# Binding the edge of a thioesterase sheet

This site on an acyl-CoA thioesterase from Nonomuraea poses a mixed chemical problem. An exposed strand offers backbone hydrogen bonds, while the surface around it interleaves greasy side chains with charged ones. A binder has to cover the grease without stranding those charges away from water.

Target sequence: MVRFADIDSQGHVNNVRFLDYLEDARWGMLHVDPFKAGEVPFKGLVVSRHEIDYRRPLGYRAEPVRVETWVTEIRPVRFTLSYEIRDDEGLYVTAASVLVAYDVEREAPRRLTPDELAYLKRFA

Starting minibinder, 64 residues: HYEEKELLKSFYDPKKDAIIEIYLLRVIDDNGKLSKYLIINIYSVYKDDDGEPHYRVIIITIPL

Modelled complex:
Amino acid sequence: MVRFADIDSQGHVNNVRFLDYLEDARWGMLHVDPFKAGEVPFKGLVVSRHEIDYRRPLGYRAEPVRVETWVTEIRPVRFTLSYEIRDDEGLYVTAASVLVAYDVEREAPRRLTPDELAYLKRFA
Amino acid sequence: HYEEKELLKSFYDPKKDAIIEIYLLRVIDDNGKLSKYLIINIYSVYKDDDGEPHYRVIIITIPL
Repeated sequence: MVRFADIDSQGHVNNVRFLDYLEDARWGMLHVDPFKAGEVPFKGLVVSRHEIDYRRPLGYRAEPVRVETWVTEIRPVRFTLSYEIRDDEGLYVTAASVLVAYDVEREAPRRLTPDELAYLKRFA
Repeated sequence: HYEEKELLKSFYDPKKDAIIEIYLLRVIDDNGKLSKYLIINIYSVYKDDDGEPHYRVIIITIPL
């Protein structure tokens, strides 16, 4: 499946593609890193809200872009991630996402498990 | 306009304590021009200047 939507006519990353960069960081934190550490993977999460501030345009180039995420709020059935996208030249995006723990089979919110809470607190 | 991303390789680098993913990105612009990029995502934990842990992905885009 193609995840990246569009490159504008000037070769700059359009604003929709910043969502893909945020998703890469979120995926890494919630699925890649726990699997690497041998911890129980997160089960069933949905994003209920994004807030994104587009501060500066970014083009495709060889210089690395850093997407950092951390936990800013934990509630019994949801938590908030905050993000920054930057390089050595500046800050391109600040953002936040609210994620809700979700039981896919029941199609309903669920409580975060103790293992999920402990993992999230590592980045709080 | 069209875009396709293909995972080429994924591995753990124990020296960096990081997961590395390598993708081939193909983009066809509105004029029909094909551009190819190598995308390297490096997933790790990073501590900020205050020692607080952040999760970080470094995204490197290399035109081919």

The binder's fourth strand pairs with the target's edge, backbone to backbone: binder Y55, V57 and I59 bond to target T69, V67 and V65. Its other strands reach across a neighboring helix and loops.

All structures and binding effects here are computed, not measured. Each variant makes one or more swaps in the reference, meaning the best binder so far.

## I19Y/P53T

Q: If I19Y/P53T were the only difference from the reference, would binding stay the same?

A: No, it is predicted to decrease. Binder I19, on strand 2, rests against target V32, while P53, on strand 4, grazes target W70, R122 and F123. The variant cannot be placed reliably, so contacts don't reveal which swap hurts. Neither is kept.

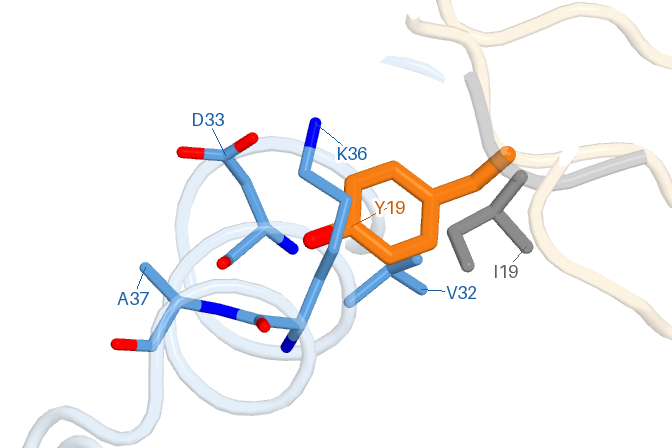
I19Y laid onto the reference pose, with the old side chain gray, the new one orange and target V32, D33, K36 and A37 blue. Each close-up shows one of several predicted models, with close polar atoms joined by dashes; a bond that most other predictions lack is treated as absent in the text.

## Y12F

Q: Is Y12F something I'd regret ordering, binding-wise?

A: Not really; predicted binding is about unchanged. Removing the hydroxyl comes with a shift in pose, but neither ring makes a lasting target contact from this spot on strand 1. Y12 stays.

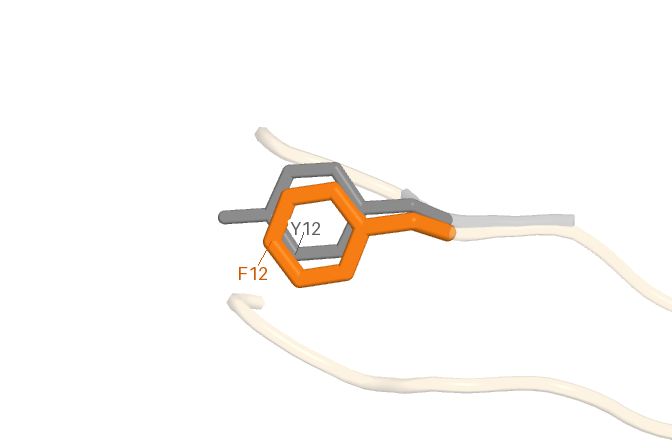
Y12F, with the old binder laid onto the new pose and no target residue near enough to draw.

## L25I

Q: After L25I, how well does this binder bind?

A: About as well as before, by prediction. Moving the branch point on strand 2 trades contact with target Y60 for target F4. Binder I58 also meets target R66, and binder T61 hydrogen-bonds to target R17, without a net benefit. The swap is dropped.

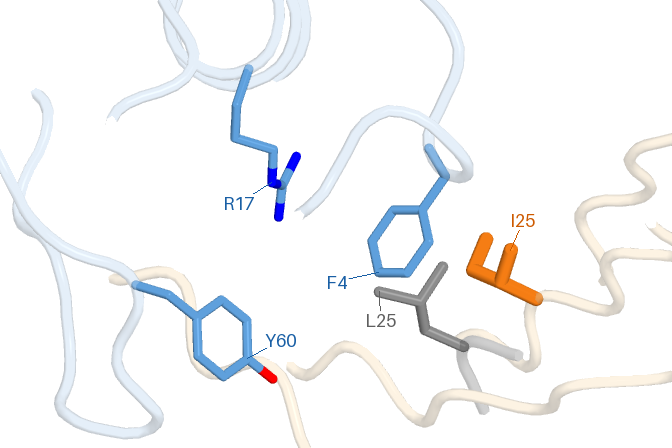
L25I beside target F4, R17 and Y60.

## E3I/R56K

Q: With E3I/R56K as the only change, would binding hold steady?

A: No, it is expected to fall. Binder E3, on strand 1, forms a salt bridge with target R17 that isoleucine cannot make. Binder R56, on strand 4, lies against target R66 and E68, and lysine keeps its charge but not its broad tip. With no trustworthy pose, either swap could be responsible, and the reference stands.

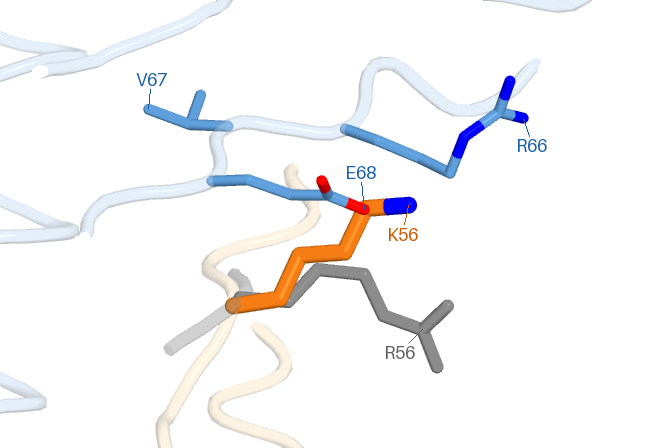
R56K laid onto the reference pose near target R66, V67 and E68.

## L25N

Q: Would I regret ordering L25N?

A: Not really; modelled binding holds level. The polar asparagine gives up leucine's contact with target Y60. Together with L25I, this suggests that the contact contributes little. L25 remains.

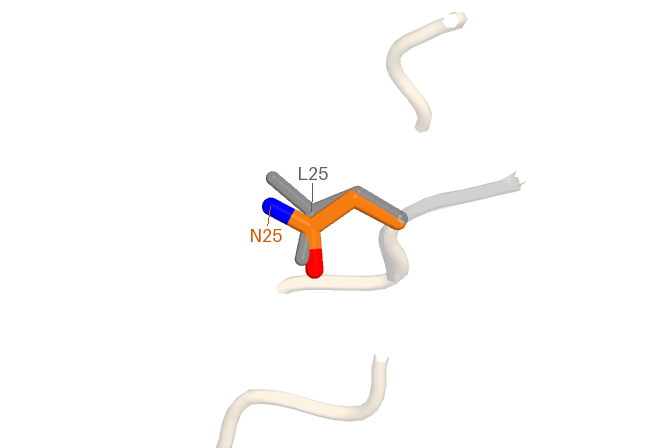
L25N, with the old binder laid onto the new pose and no target residue within drawing range.

## P53V/H54K

Q: How well does the binder bind after P53V/H54K?

A: Far better, the prediction says. On strand 4, V53 settles against target F123, which proline only brushed. K54 keeps histidine's contact with target W70 and also reaches target E68, while binder V45 picks up target P34.

Lysine plausibly suits this spot because it offers a hydrocarbon stem to the aromatic ring and a positive tip to the acid. The swaps cannot be credited separately, and both enter the reference.

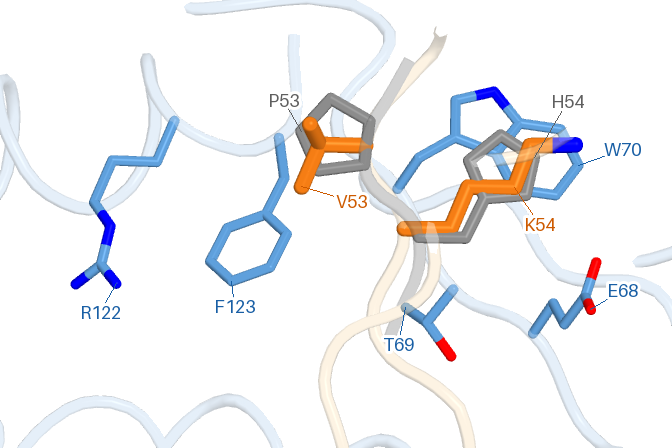
P53V and H54K against target E68, W70, R122 and F123.

## E21F

Q: If E21F were the only difference, would binding remain the same?

A: No, it is predicted to increase. The glutamate on strand 2 has no consistent partner, whereas phenylalanine nestles against target W27 and V32. Binder Y43 also gains a hydrogen bond to the backbone of target D24. Covering a hydrophobic patch with a large ring is the likely benefit, and F21 is carried forward.

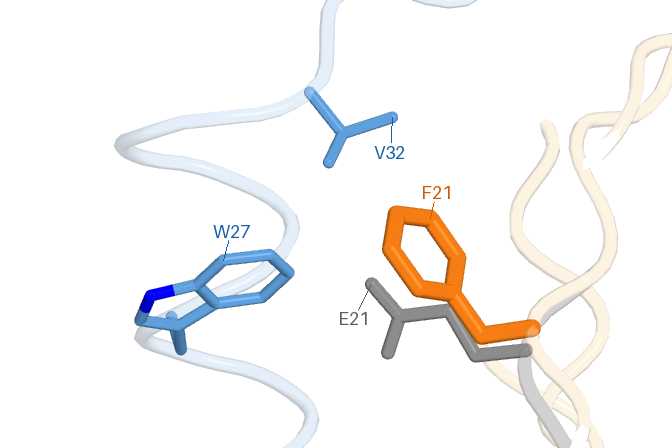
E21F beside target W27 and V32.

## I19V

Q: Is I19V an order I'd regret?

A: Not really; computed binding hardly moves. Though a carbon smaller, valine still covers target V32 and also meets target K36. Binder T61 loses a hydrogen bond it makes to target R17 in the reference. Either branched side chain seems adequate, and the reference is unchanged.

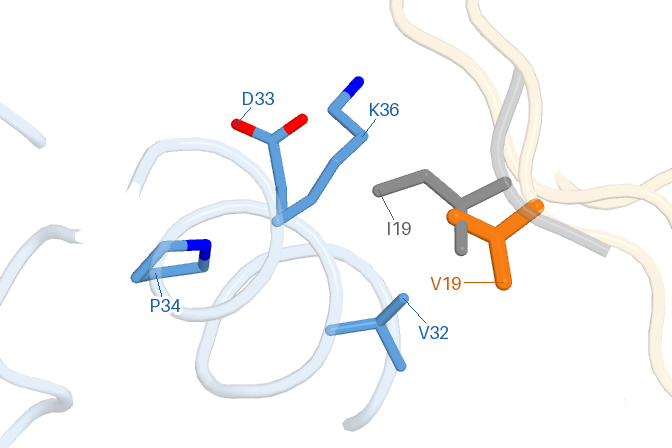
I19V near target V32, D33, P34 and K36.

## Y2F

Q: After Y2F, how good is binding?

A: It is expected to match the reference. This binder loop position lets go of target M1, and the bond from binder T61 to target R17 disappears. Meanwhile, binder Y37 and K54 settle against target F4 and E68, respectively. The changes may be minor or may cancel. Y2 stays.

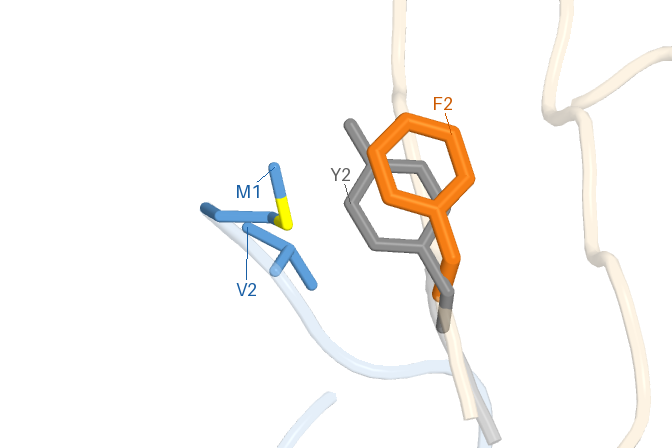
Y2F beside target M1 and V2.

## E3D/N41D/R56N

Q: Would binding stay the same with only E3D/N41D/R56N changed?

A: No, the prediction is a decrease. Binder N41, on strand 3, hydrogen-bonds to target D24, and aspartate turns that pairing into neighboring negative charges. Binder D3 loses glutamate's contact with target F4, and N56 only skims target E68, where arginine rested.

The shorter side chains do ease like-charge encounters with target D20 and R66, apparently not enough. Repulsion at target D24 is a plausible culprit, but is not isolated here. All three swaps are dropped.

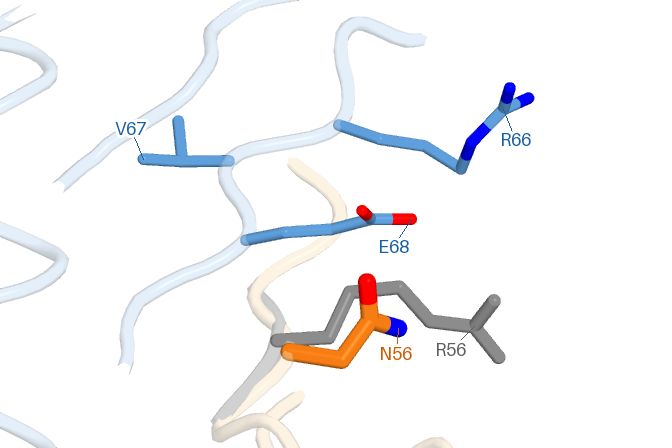
R56N opposite target R66, V67 and E68.

## D29W/S44F/V57L

Q: Binding-wise, would I regret D29W/S44F/V57L?

A: Probably; predicted binding gets far worse. Binder V57 sits against target A25 and V67 and pairs with the latter's backbone. In the variant's different pose, L57 pairs with target T69 instead and touches target G28 and M29.

The new aromatics offer little: W29, on strand 2, just grazes target R3, and F44, on strand 3, loses serine's faint touch on target P34. Leucine may fit the original strand alignment poorly, though any of the swaps could contribute. None is kept.

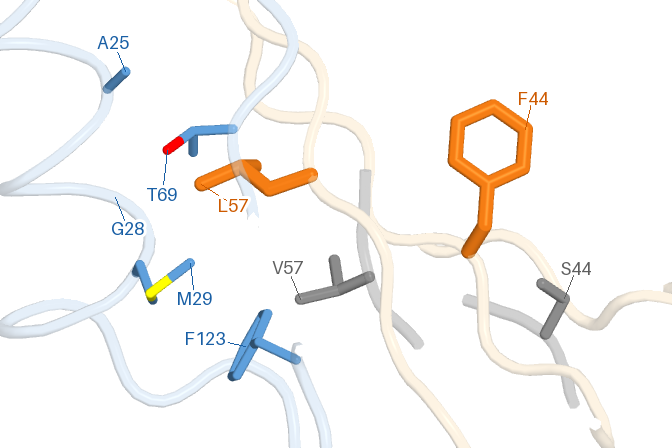
V57L and S44F, with the old binder laid onto the new pose, and target A25, G28, M29, T69 and F123.

## I19V/Y43D/V53N

Q: How well does the binder bind after I19V/Y43D/V53N?

A: Better than before, according to the prediction. N53 keeps valine's contact with target F123 and adds a hydrogen bond to the backbone of target R122. V19 still covers target V32. On strand 3, D43 gives up tyrosine's bond to the backbone of target D24 and only brushes target G28 and V32.

Farther away, binder E3 and K5 gain salt bridges to target R17 and D20, while binder V57, I58 and T61 lose some contact. I19V alone is neutral, which points toward the other swaps or the combination. All three join the reference.

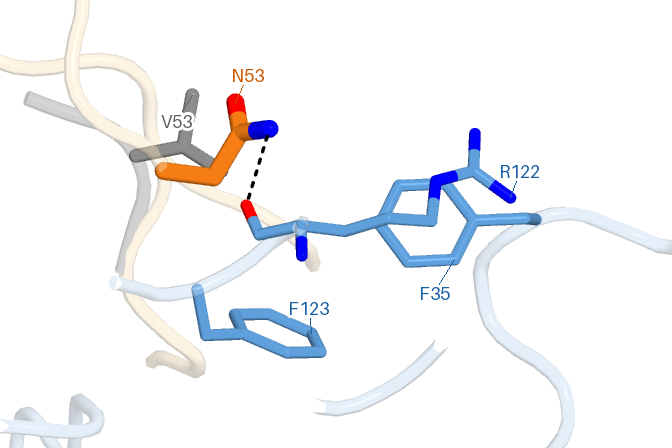
V53N beside target F35, R122 and F123.

## K5R/V27I/E52D

Q: If K5R/V27I/E52D were the only difference, would binding remain the same?

A: Yes, it is predicted to stay about level. Binder K5, on strand 1, bridges target D20 and D24, and arginine keeps only the D24 bridge. Position 27, on strand 2, has no regular partner either way, and position 52, on strand 4, loses a glancing touch on target A124.

Other contacts shuffle, including binder F21 slipping off target W27, and they don't explain the lack of a penalty. The reference stands.

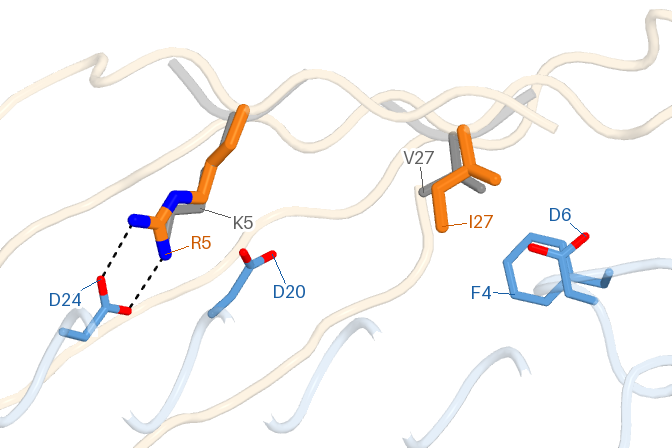
K5R and V27I with target F4, D6, D20 and D24.

## D30T/K54E/R56Y

Q: Is D30T/K54E/R56Y something I'd regret ordering?

A: Probably; modelled binding falls sharply, and no dependable pose emerges. In the reference, binder K54 and R56 flank target E68, with R56 forming a salt bridge, while D30 sits in a loop without a partner. Removing both positive charges and adding an acid beside target E68 is the likeliest problem, though that remains an inference. The variant is discarded.

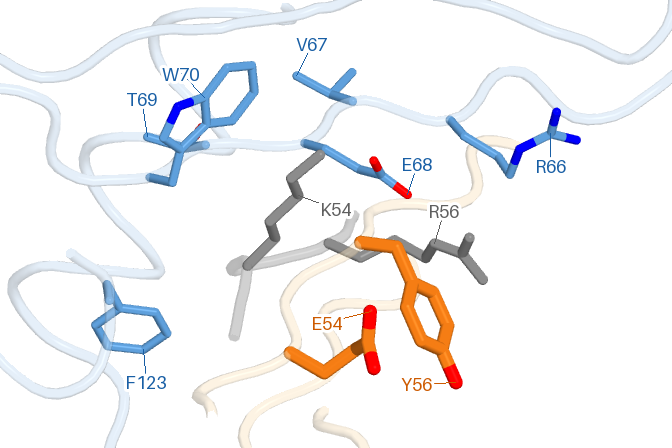
K54E and R56Y laid onto the reference pose near target R66, E68 and W70.

## N41H

Q: After N41H, how well does this binder bind?

A: Far less well, by prediction. This lone swap replaces the amide that hydrogen-bonds to target D24, and the binder can no longer be placed with confidence. Histidine can donate hydrogen bonds too, so its bulk or geometry may be at fault. Along with the variant containing N41D, this suggests a need for a compact, neutral donor. N41 stays.

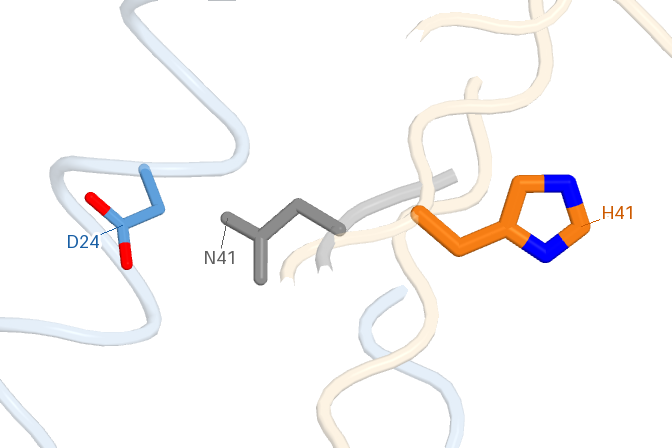
N41H beside target D24.

## E4S/D17K/F21M

Q: With E4S/D17K/F21M as the only change, would binding hold?

A: No, it is expected to weaken. Methionine loses the contacts that binder F21 makes with target W27 and V32. S4, on strand 1, only skims target V2, and position 17, on strand 2, trades a faint touch on target K36 for one on P34. Binder E3 and I59 also lose packing against target R17 and V67. The missing ring is a reasonable suspect, given E21F, and the reference is retained.

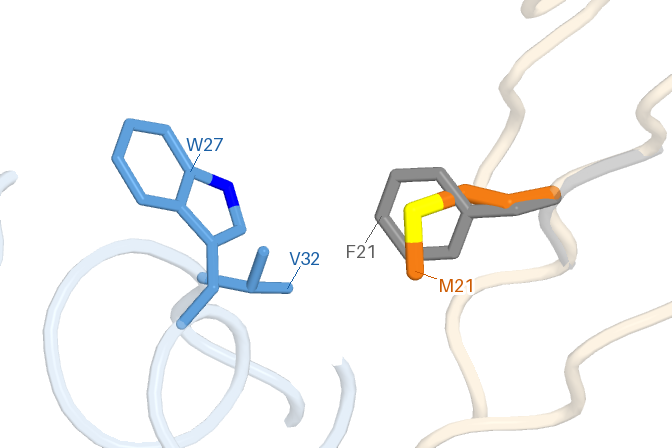
F21M near target W27 and V32.

## F21I/Y46H/K54H

Q: Would ordering F21I/Y46H/K54H be cause for regret?

A: Probably; computed binding is much worse. I21 fails to engage target W27 and V32. H46, on strand 3, scarcely reaches target E68, where tyrosine lay, and H54 keeps target W70 but loses E68. The pose shifts, and contacts with target R17, D20 and F123 are lost too. Weakening several patches at once may explain the size of the drop. None of the swaps is kept.

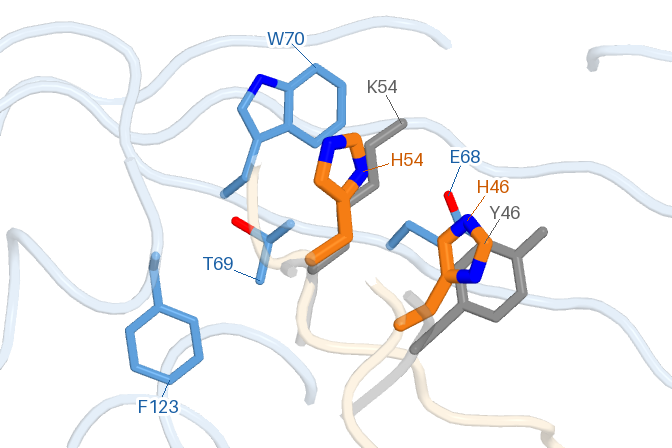
Y46H and K54H with target E68, T69, W70 and F123.

## N53S

Q: How well does the binder bind after N53S?

A: About as well as before, the prediction says. Serine only brushes target W70, R122 and F123, giving up asparagine's hydrogen bond, and binder E3 loses packing against target R17. That hydrogen bond therefore looks dispensable, and is unlikely to explain the earlier gain alone. N53 remains.

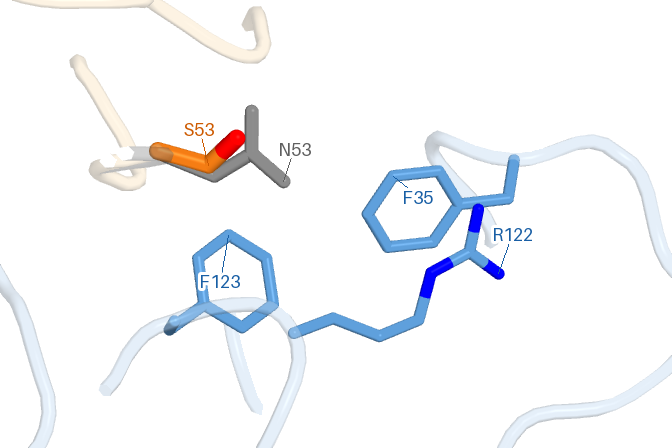
N53S beside target F35, R122 and F123.

## What this target wants

The best design carries I19V/E21F/Y43D/P53N/H54K. It is predicted to bind far better than the start, with a confidently modelled interface.

Final sequence: HYEEKELLKSFYDPKKDAVIFIYLLRVIDDNGKLSKYLIINIDSVYKDDDGENKYRVIIITIPL

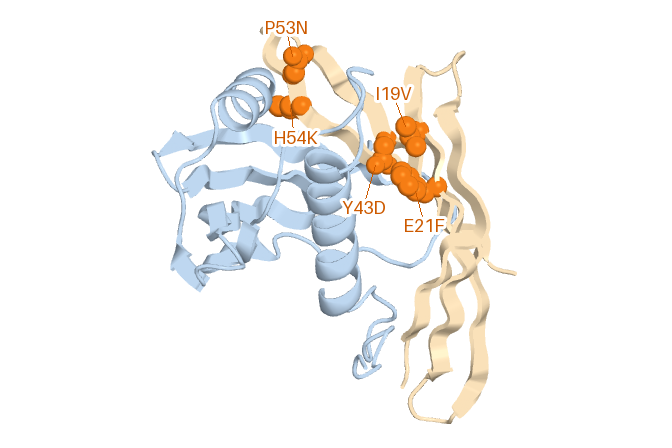
The final complex, with the target pale blue, the binder pale orange and side chains changed from the start as orange spheres.

The predictions favor a binder whose Y55, V57 and I59 stay paired with the target's edge strand while laying hydrophobic side chains against its helix. They favor an aromatic ring at binder position 21 for target W27 and V32, and a compact neutral amide at 41 for target D24. Around target E68 and W70, the preferred arrangement is long, positive side chains at binder positions 54 and 56, supported by Y46.

Branched hydrophobic residues at binder positions 19 and 45 cover the target's loop, while binder E3 and K5 complement the charges on its helix. Binder positions 2, 12, 25 and 53 appear more forgiving.

The predictions argue most directly against histidine at binder position 41. From combined swaps, they also caution against placing acids at 41 or 54, removing the ring at 21, and making changes that shift the strand pairing.